The starting design was a nanobody (VHH) modelled against a RusA family crossover junction endodeoxyribonuclease from Actinomycetes. It lay across the target's strands, with all three CDR loops making contact. Structures and outcomes alike came from computational prediction, with nothing measured in the lab.

Target sequence: MISFFVPGTPAGQGSKTFYGKGRMAESSKKLKPWRDEVTRVAKLHALDAPIDLPVRVYATFWIERPGRPKFADYPATPFDLDKLCRGVGDALQQSGLLKDDSRIVTWVAKKRWALDTPGASISIEPVTPAD

Starting nanobody: QVQLQESGGGSVQAGGSLTLSCAASGYTVENFSRGWFRQAPGKENEGVAAILLDFGITTYADSVKGRFTISRDNAKDTVYLRMNSLKPEDTAIYYCASGIIFGPSRVRARYWGQGTQVTVSS

Co-folded model of the target and the binder:
């Protein structure tokens, strides 16, 4: 099992729409810095060779709580959890920690209000035949 | 930045029980995973048990499955290793670790405690 925390503001691909030539949507501007940070931290945990076997990934996305949240107990707001998982999967592959994000056969993921530092807690483990 | 303090080591006879404790101080984010490693004299460092603090998911080395139990008290930022049915082969220095990597070829962790001795007599 490999486990680490990535500090930052979790972001996923929320919108494909751009406003005019040379401009990017705010969501696009947020995704790249986040994905780059996940990639950088995951690379610090890379092994001698990329993991090239079926894995399960656990992820908690710690979302910064606004002063007056729309939902008090859970960050039931953008970004979508599946989009956050996709961004992590891409970064795990890009970092060289994982050979290919298609090796991920199971996601177990949550969004929570951050207790302290926003970011993502990520754990990766091989899937065994008894799973 | 993270400090890990083990306690509860000692000597017992075979078949006995011990409970190790690992208290953490410092910030939380790299404390996501916590576990126990052991090193016997002349042997490589071996992963024993780990827990994902967020999910409560546990993993064990095959050599300790059914005998050892890892648990957590998140309010105290403390992880426990209850060791039952101890064998002489369990004699080692036991290290608490955080930021654990169980790789296919090696075992790593980002933060380590100083270790506590466990000795199991025949």
């Amino acid at each position: 099992m490999i486990s680490f925390f990535v500090p930052g503001t979790p972001a996923g691909q929320g919108s494909k729409t751009f406003y005019g030539k040379g401009r990017m949507a705010e969501s696009s501007k947020k995704l790249k810095p986040w994905r780059d940070e996940v990639t950088r931290v995951a690379k610090l945990h890379a092994l001698d060779a990329p993991i090239d076997l079926p894995v399960r990934v656990y992820a908690t996305f710690w979302i910064e709580r606004p002063g007056r949240p729309k939902f008090a107990d859970y960050p039931a707001t953008p970004f979508d959890l599946d989009k956050l998982c996709r961004g992590v999967g891409d970064a795990l592959q890009q970092s060289g920690l994982l050979k290919d994000d298609s090796r991920i056969v199971t996601w177990v993921a949550k969004k929570r209000w951050a207790l302290d530092t926003p970011g993502a807690s990520i754990s990766i483990e091989p899937v065994t035949p008894a799973d | 930045q993270v400090q890990l303090q083990e306690s509860g080591g000692g000597s017992v006879q075979a078949g006995g029980s011990l409970t190790l404790s690992c208290a953490a101080s410092g910030y939380t984010v790299e404390n996501f995973s916590r576990g126990w490693f052991r090193q016997a004299p002349g042997k490589e460092n071996e992963g024993v048990a780990a827990i994902l603090l967020d999910f409560g998911i546990t993993t064990y080395a095959d050599s300790v499955k059914g005998r050892f139990t890892i648990s957590r008290d998140n309010a105290k930022d403390t992880v426990y290793l209850r060791m039952n049915s101890l064998k002489p082969e369990d004699t080692a220095i036991y290290y608490c670790a955080s930021g654990i990597i169980f790789g296919p070829s090696r075992v790593r962790a980002r933060y380590w405690g100083q270790g506590t001795q466990v000795t199991v007599s025949s």

Residues are numbered sequentially along each chain, not by an antibody scheme, and all mutations were in the binder. In CDR1, Y27 rested on target D116, V29 on target F5 and T117, and F32 on target S3 and S121. In CDR2, L52, F55 and I57 gathered around target Y58, while D54 hydrogen-bonded to target T60 and K110. In CDR3, I100 and F102 paired backbone to backbone with target S3 and M1, respectively.

The first variant, F55Y, left predicted affinity about the same. Phenylalanine had packed against target Y58, A59, V108 and K110. Tyrosine kept most of that packing and hydrogen-bonded to target T60 and the backbone of A59. The new bonds may only have repaid the cost of taking a hydroxyl out of water. The starting design remained the baseline.

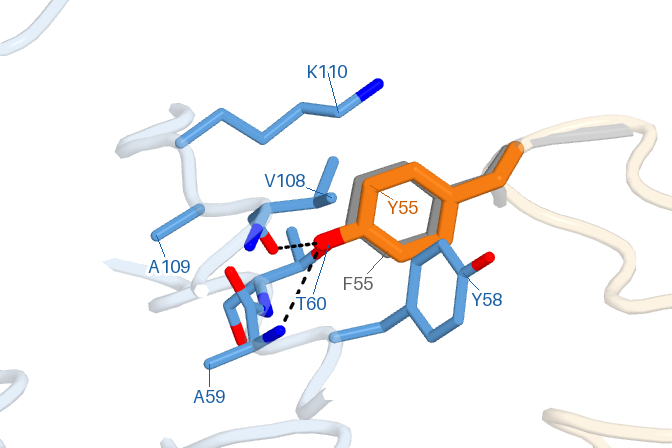
F55Y is shown with the old side chain in gray, the new one in orange, and target residues including Y58, A59, T60 and K110 in blue. In every panel, a dashed line is a polar contact in that particular model; the description keeps to bonds found in a majority of the models.

With I101T, predicted affinity rose. Isoleucine had lain against target I2 and H45, whereas threonine formed a hydrogen bond to that histidine. A small hydroxyl-bearing side chain plausibly suited the polar imidazole better than a purely hydrocarbon one. This variant became the baseline.

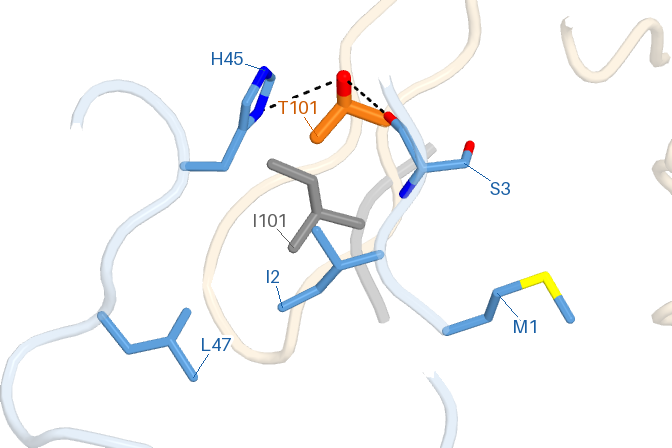
I101T is shown with target M1, I2, S3, H45 and L47.

F55L was predicted to destabilize the complex greatly. The variant could not be placed reliably on the target, so its contacts were unknown. Leucine is hydrophobic but branched, and perhaps could not replace a flat ring against target Y58, V108 and K110. The baseline kept F55.

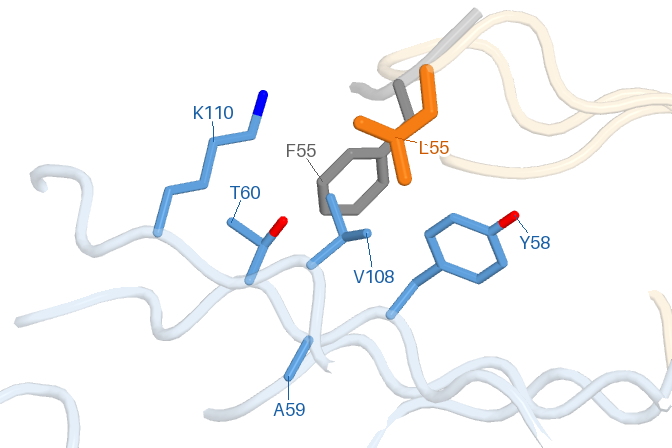
F55L is shown with target Y58, A59, T60, V108 and K110.

F55R gave far lower predicted affinity, again without a dependable binding geometry. Arginine would put a positive charge near target K110 and the nonpolar V108. Since neutral leucine had also fared poorly while tyrosine was tolerated, loss of the aromatic ring was the simpler inference. The mutation was dropped.

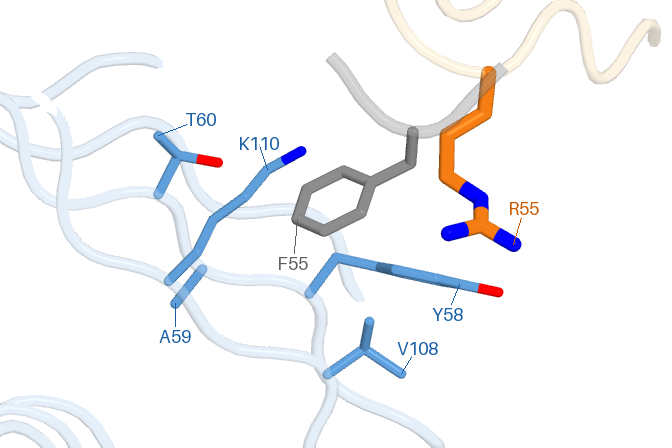
F55R appears beside target Y58, T60, V108 and K110.

The double mutation I57S/P104L was computed to be strongly favorable. Isoleucine 57 had only packed against target Y58; serine kept that contact and hydrogen-bonded to target Y58 and E125. At position 104, proline had touched target L47, while leucine reached target I2 and P126, nonpolar partners suited to its side chain. Elsewhere, binder T59 gained a hydrogen bond to target E125, and binder Y27 and I100 gained packing on target L115 and M1, respectively. Binder F32 lost its packing on target F5, as did F102 on target M1. Either mutation or both could have driven the gain, and both entered the baseline.

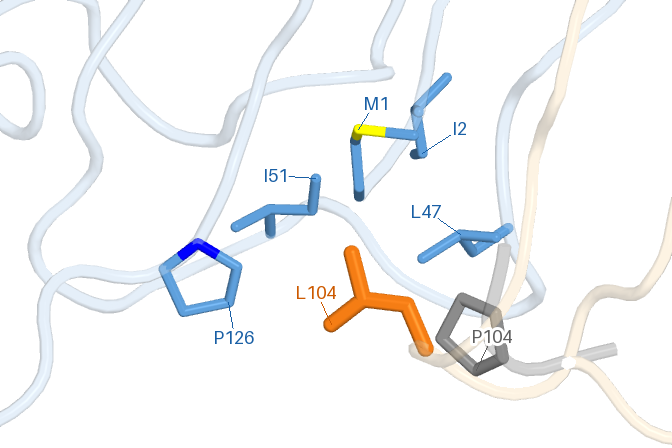
P104L is shown with target M1, I2, L47, I51 and P126.

V29S/F32N was computed to be roughly neutral. Valine 29 had touched target F5, whereas serine met target W62 and formed side-chain or backbone hydrogen bonds with target D116, T117 and S121. Phenylalanine 32 had covered target S121 and S123, but asparagine only grazed S121. Binder I100 also lost its packing on target M1 and a hydrogen bond to target S3, and binder R106 left target L47. The polar gains may have offset these losses. Neither mutation was kept.

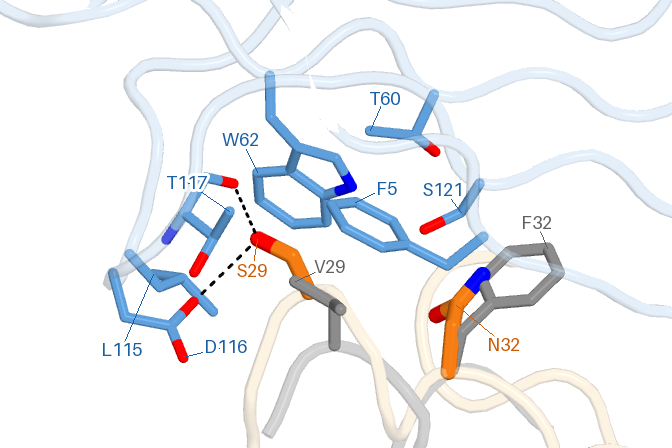
V29S/F32N is shown with target F5, W62, D116, T117 and S121.

For L52V/F55M, predicted affinity fell sharply. In the baseline, L52 had contacted target M1, Y58 and S123, but the variant had no trustworthy placement to compare. Valine shortened the reach at 52 and methionine removed the ring at 55. The result fitted a need for that ring, although the two effects could not be separated. The baseline was unchanged.

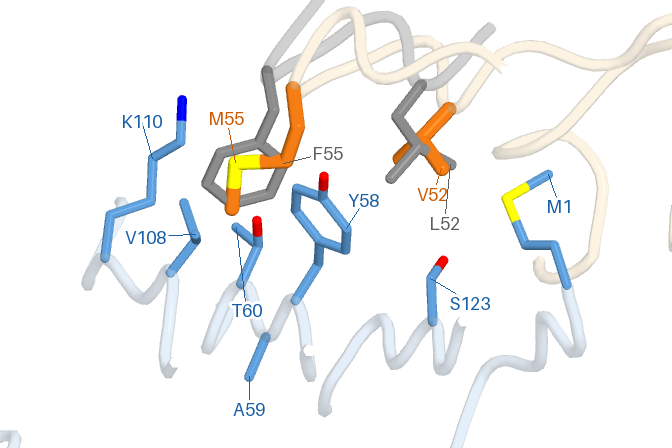
L52V/F55M appears with target M1, Y58, V108, K110 and S123.

F55I/F102Y was computed to be highly unfavorable and was set aside. How it would sit on the target was unresolved. Binder F102 had held target M1 through a backbone hydrogen bond, which tyrosine could in principle also make. Suspicion therefore fell on the missing ring at 55, but F102Y was not tested alone.

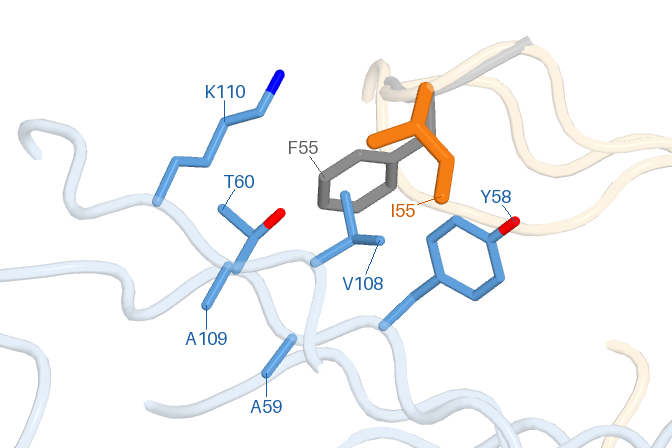
F55I is overlaid on the earlier design's pose, with target Y58, A59, V108 and K110.

F32K/F55M lowered predicted affinity steeply, and no reliable arrangement emerged. It removed two rings at once, one lying on target S121 and S123 and the other on the patch around target Y58. Flexible lysine and methionine probably reproduced those flat surfaces poorly, though the share of each was unknown. The baseline retained both phenylalanines.

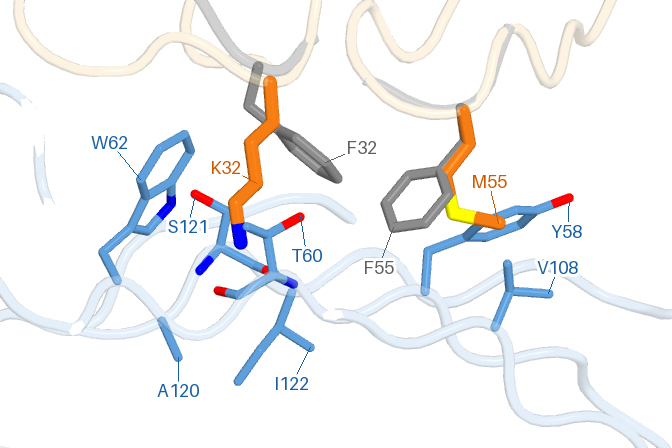
F32K/F55M is superimposed on the earlier design's pose, with target Y58, W62, V108 and S121.

A50V/T101I was predicted to destabilize the complex severely and was not carried forward. In the baseline, A50 had touched target M1 and T101 had packed against target I2; the variant's contacts could not be established. Restoring isoleucine reversed an earlier gain, but the starting design had accommodated that residue. Crowding by the larger valine may therefore have contributed.

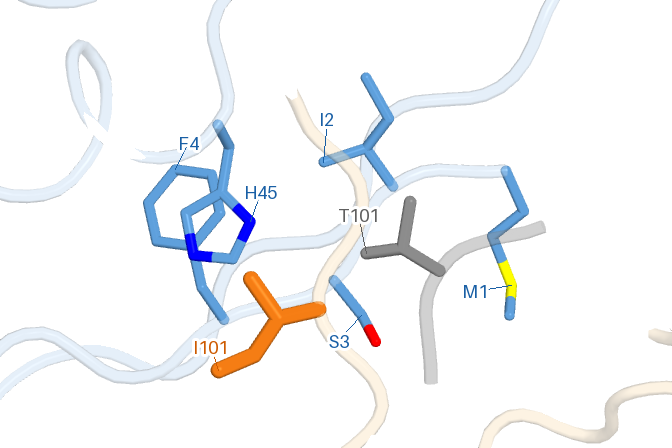
T101I is laid onto the earlier design's pose, with target M1, I2, S3, F4 and H45.

Predicted affinity was much lower for S33D/R108V, whose position on the target was uncertain. Binder S33 had hydrogen-bonded to target S3, while R108 had packed against target H45 and hydrogen-bonded to it and to the backbone of target L44. Aspartate may have brought a charge into a confined site, and valine could offer neither arginine's reach nor its side-chain hydrogen bonds. Neither effect was isolated, and the baseline stood.

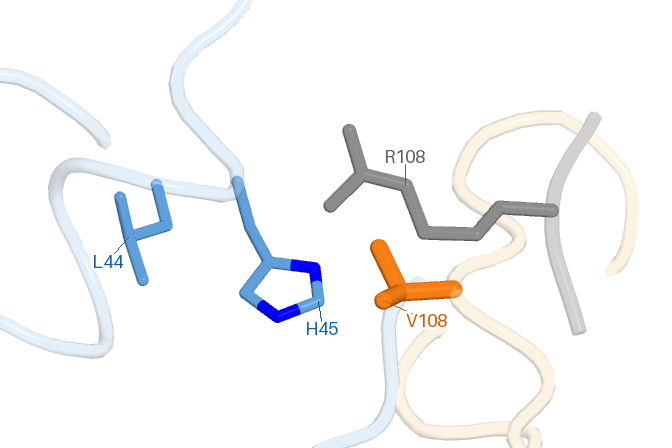
R108V is overlaid on the earlier design's pose, with target L44 and H45.

V29Q/R108Y was predicted to stabilize the complex. Where valine had touched only target F5, glutamine also reached target W62 and L115 and hydrogen-bonded to the backbone of target T117, while its own backbone bonded to target S121. Its length and terminal amide seemed suited to this mix of nonpolar side chains and exposed backbone. Tyrosine 108 kept the packing on target H45 but gave up arginine's hydrogen bonds, and binder T101 gained a bond to the backbone of target S3. The contacts pointed toward Q29, although its effect was not isolated. The pair became the new baseline.

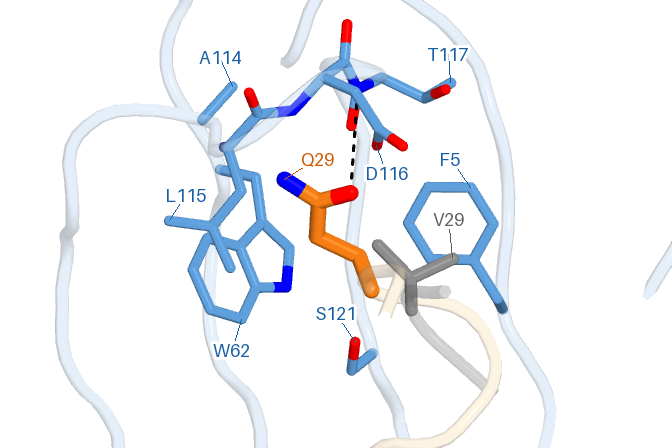
V29Q is shown with target F5, W62, L115, T117 and S121.

With S33F, predicted affinity fell a long way. Serine's hydrogen bond to target S3 disappeared, and phenylalanine found no consistent partner. Binder T101 gained packing on target H45, but binder A50 and I100 both lost contact with target M1, and Q29 lost its backbone bond to target S121. The bulky ring apparently disturbed its neighbours. Together with the S33D pair, this suggested a site for a small, uncharged polar residue, and S33 was retained.

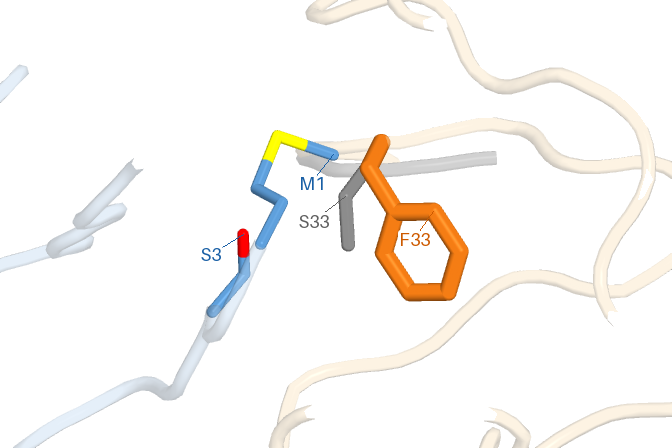
S33F appears with target M1 and S3.

E30I/I100A was computed to be strongly unfavorable. Position 30 lay against target F5 as either glutamate or isoleucine. Binder I100, however, had packed against target M1 and hydrogen-bonded through its backbone to target S3, whereas alanine scarcely reached S3. The bond from binder S33 to target S3 and the contact of binder A50 with target M1 were also lost. The isoleucine side chain at 100 may have held the backbone in position for pairing, though a cost from E30I could not be excluded. Both mutations were discarded.

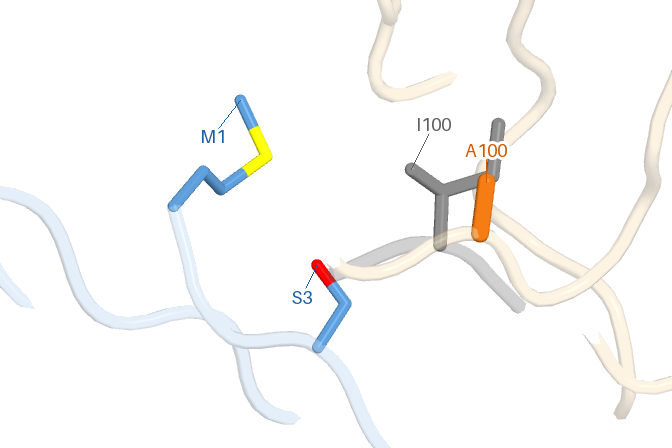
I100A is shown with target M1 and S3.

T28D/I100A gave far lower predicted affinity than the baseline and was not adopted. No credible binding geometry was obtained. Binder T28 had rested on target D116, so aspartate there could have added charge repulsion to the loss of the I100 side chain, but there were no contacts to confirm this.

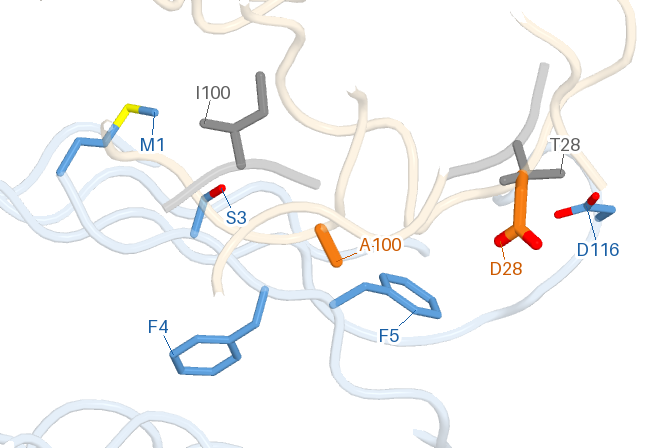
T28D/I100A is superimposed on the earlier design's pose, with target M1, S3, F5 and D116.

The best design overall carried V29Q/I57S/I101T/P104L/R108Y. Its predicted affinity was far higher than that of the starting nanobody, and its interface was modelled with moderate confidence.

Final nanobody: QVQLQESGGGSVQAGGSLTLSCAASGYTQENFSRGWFRQAPGKENEGVAAILLDFGSTTYADSVKGRFTISRDNAKDTVYLRMNSLKPEDTAIYYCASGITFGLSRVYARYWGQGTQVTVSS

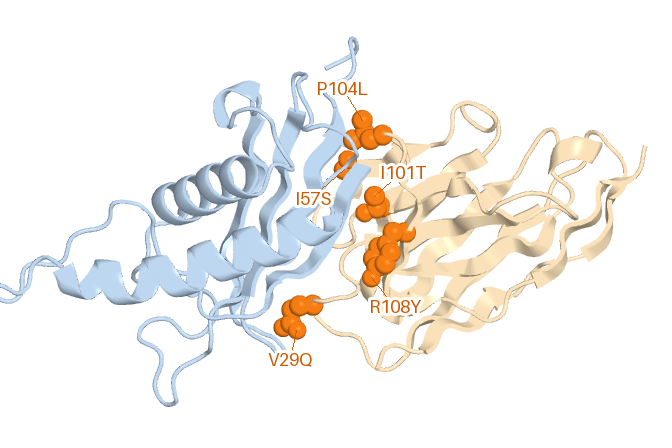
The final complex is shown with the target in pale blue, the binder in pale orange and the side chains that differ from the start as orange spheres.

For this target, the predictions favored an aromatic ring at binder position 55, phenylalanine or tyrosine, against target Y58, V108 and K110. In the best design, polar residues flanked it: D54 bonded to target T60 and formed a salt bridge with target R112, while S57 and T59 bonded to target E125. The predictions also favored CDR3 backbone pairing with target M1 and S3, supported by a large hydrophobic residue at 100, threonine rather than isoleucine at 101, and a small serine at 33. Leucine at 104 against target I2 and P126, glutamine at 29 against target F5 and W62, and tyrosine at 108 against target H45 completed the preferred set, although these, like S57, were favored only within pairs. The clearest changes to avoid were a nonaromatic residue at 55 and bulk at 33. Paired mutations also argued, less directly, against trimming I100 to alanine, enlarging A50, or placing aspartate at 28 or 33.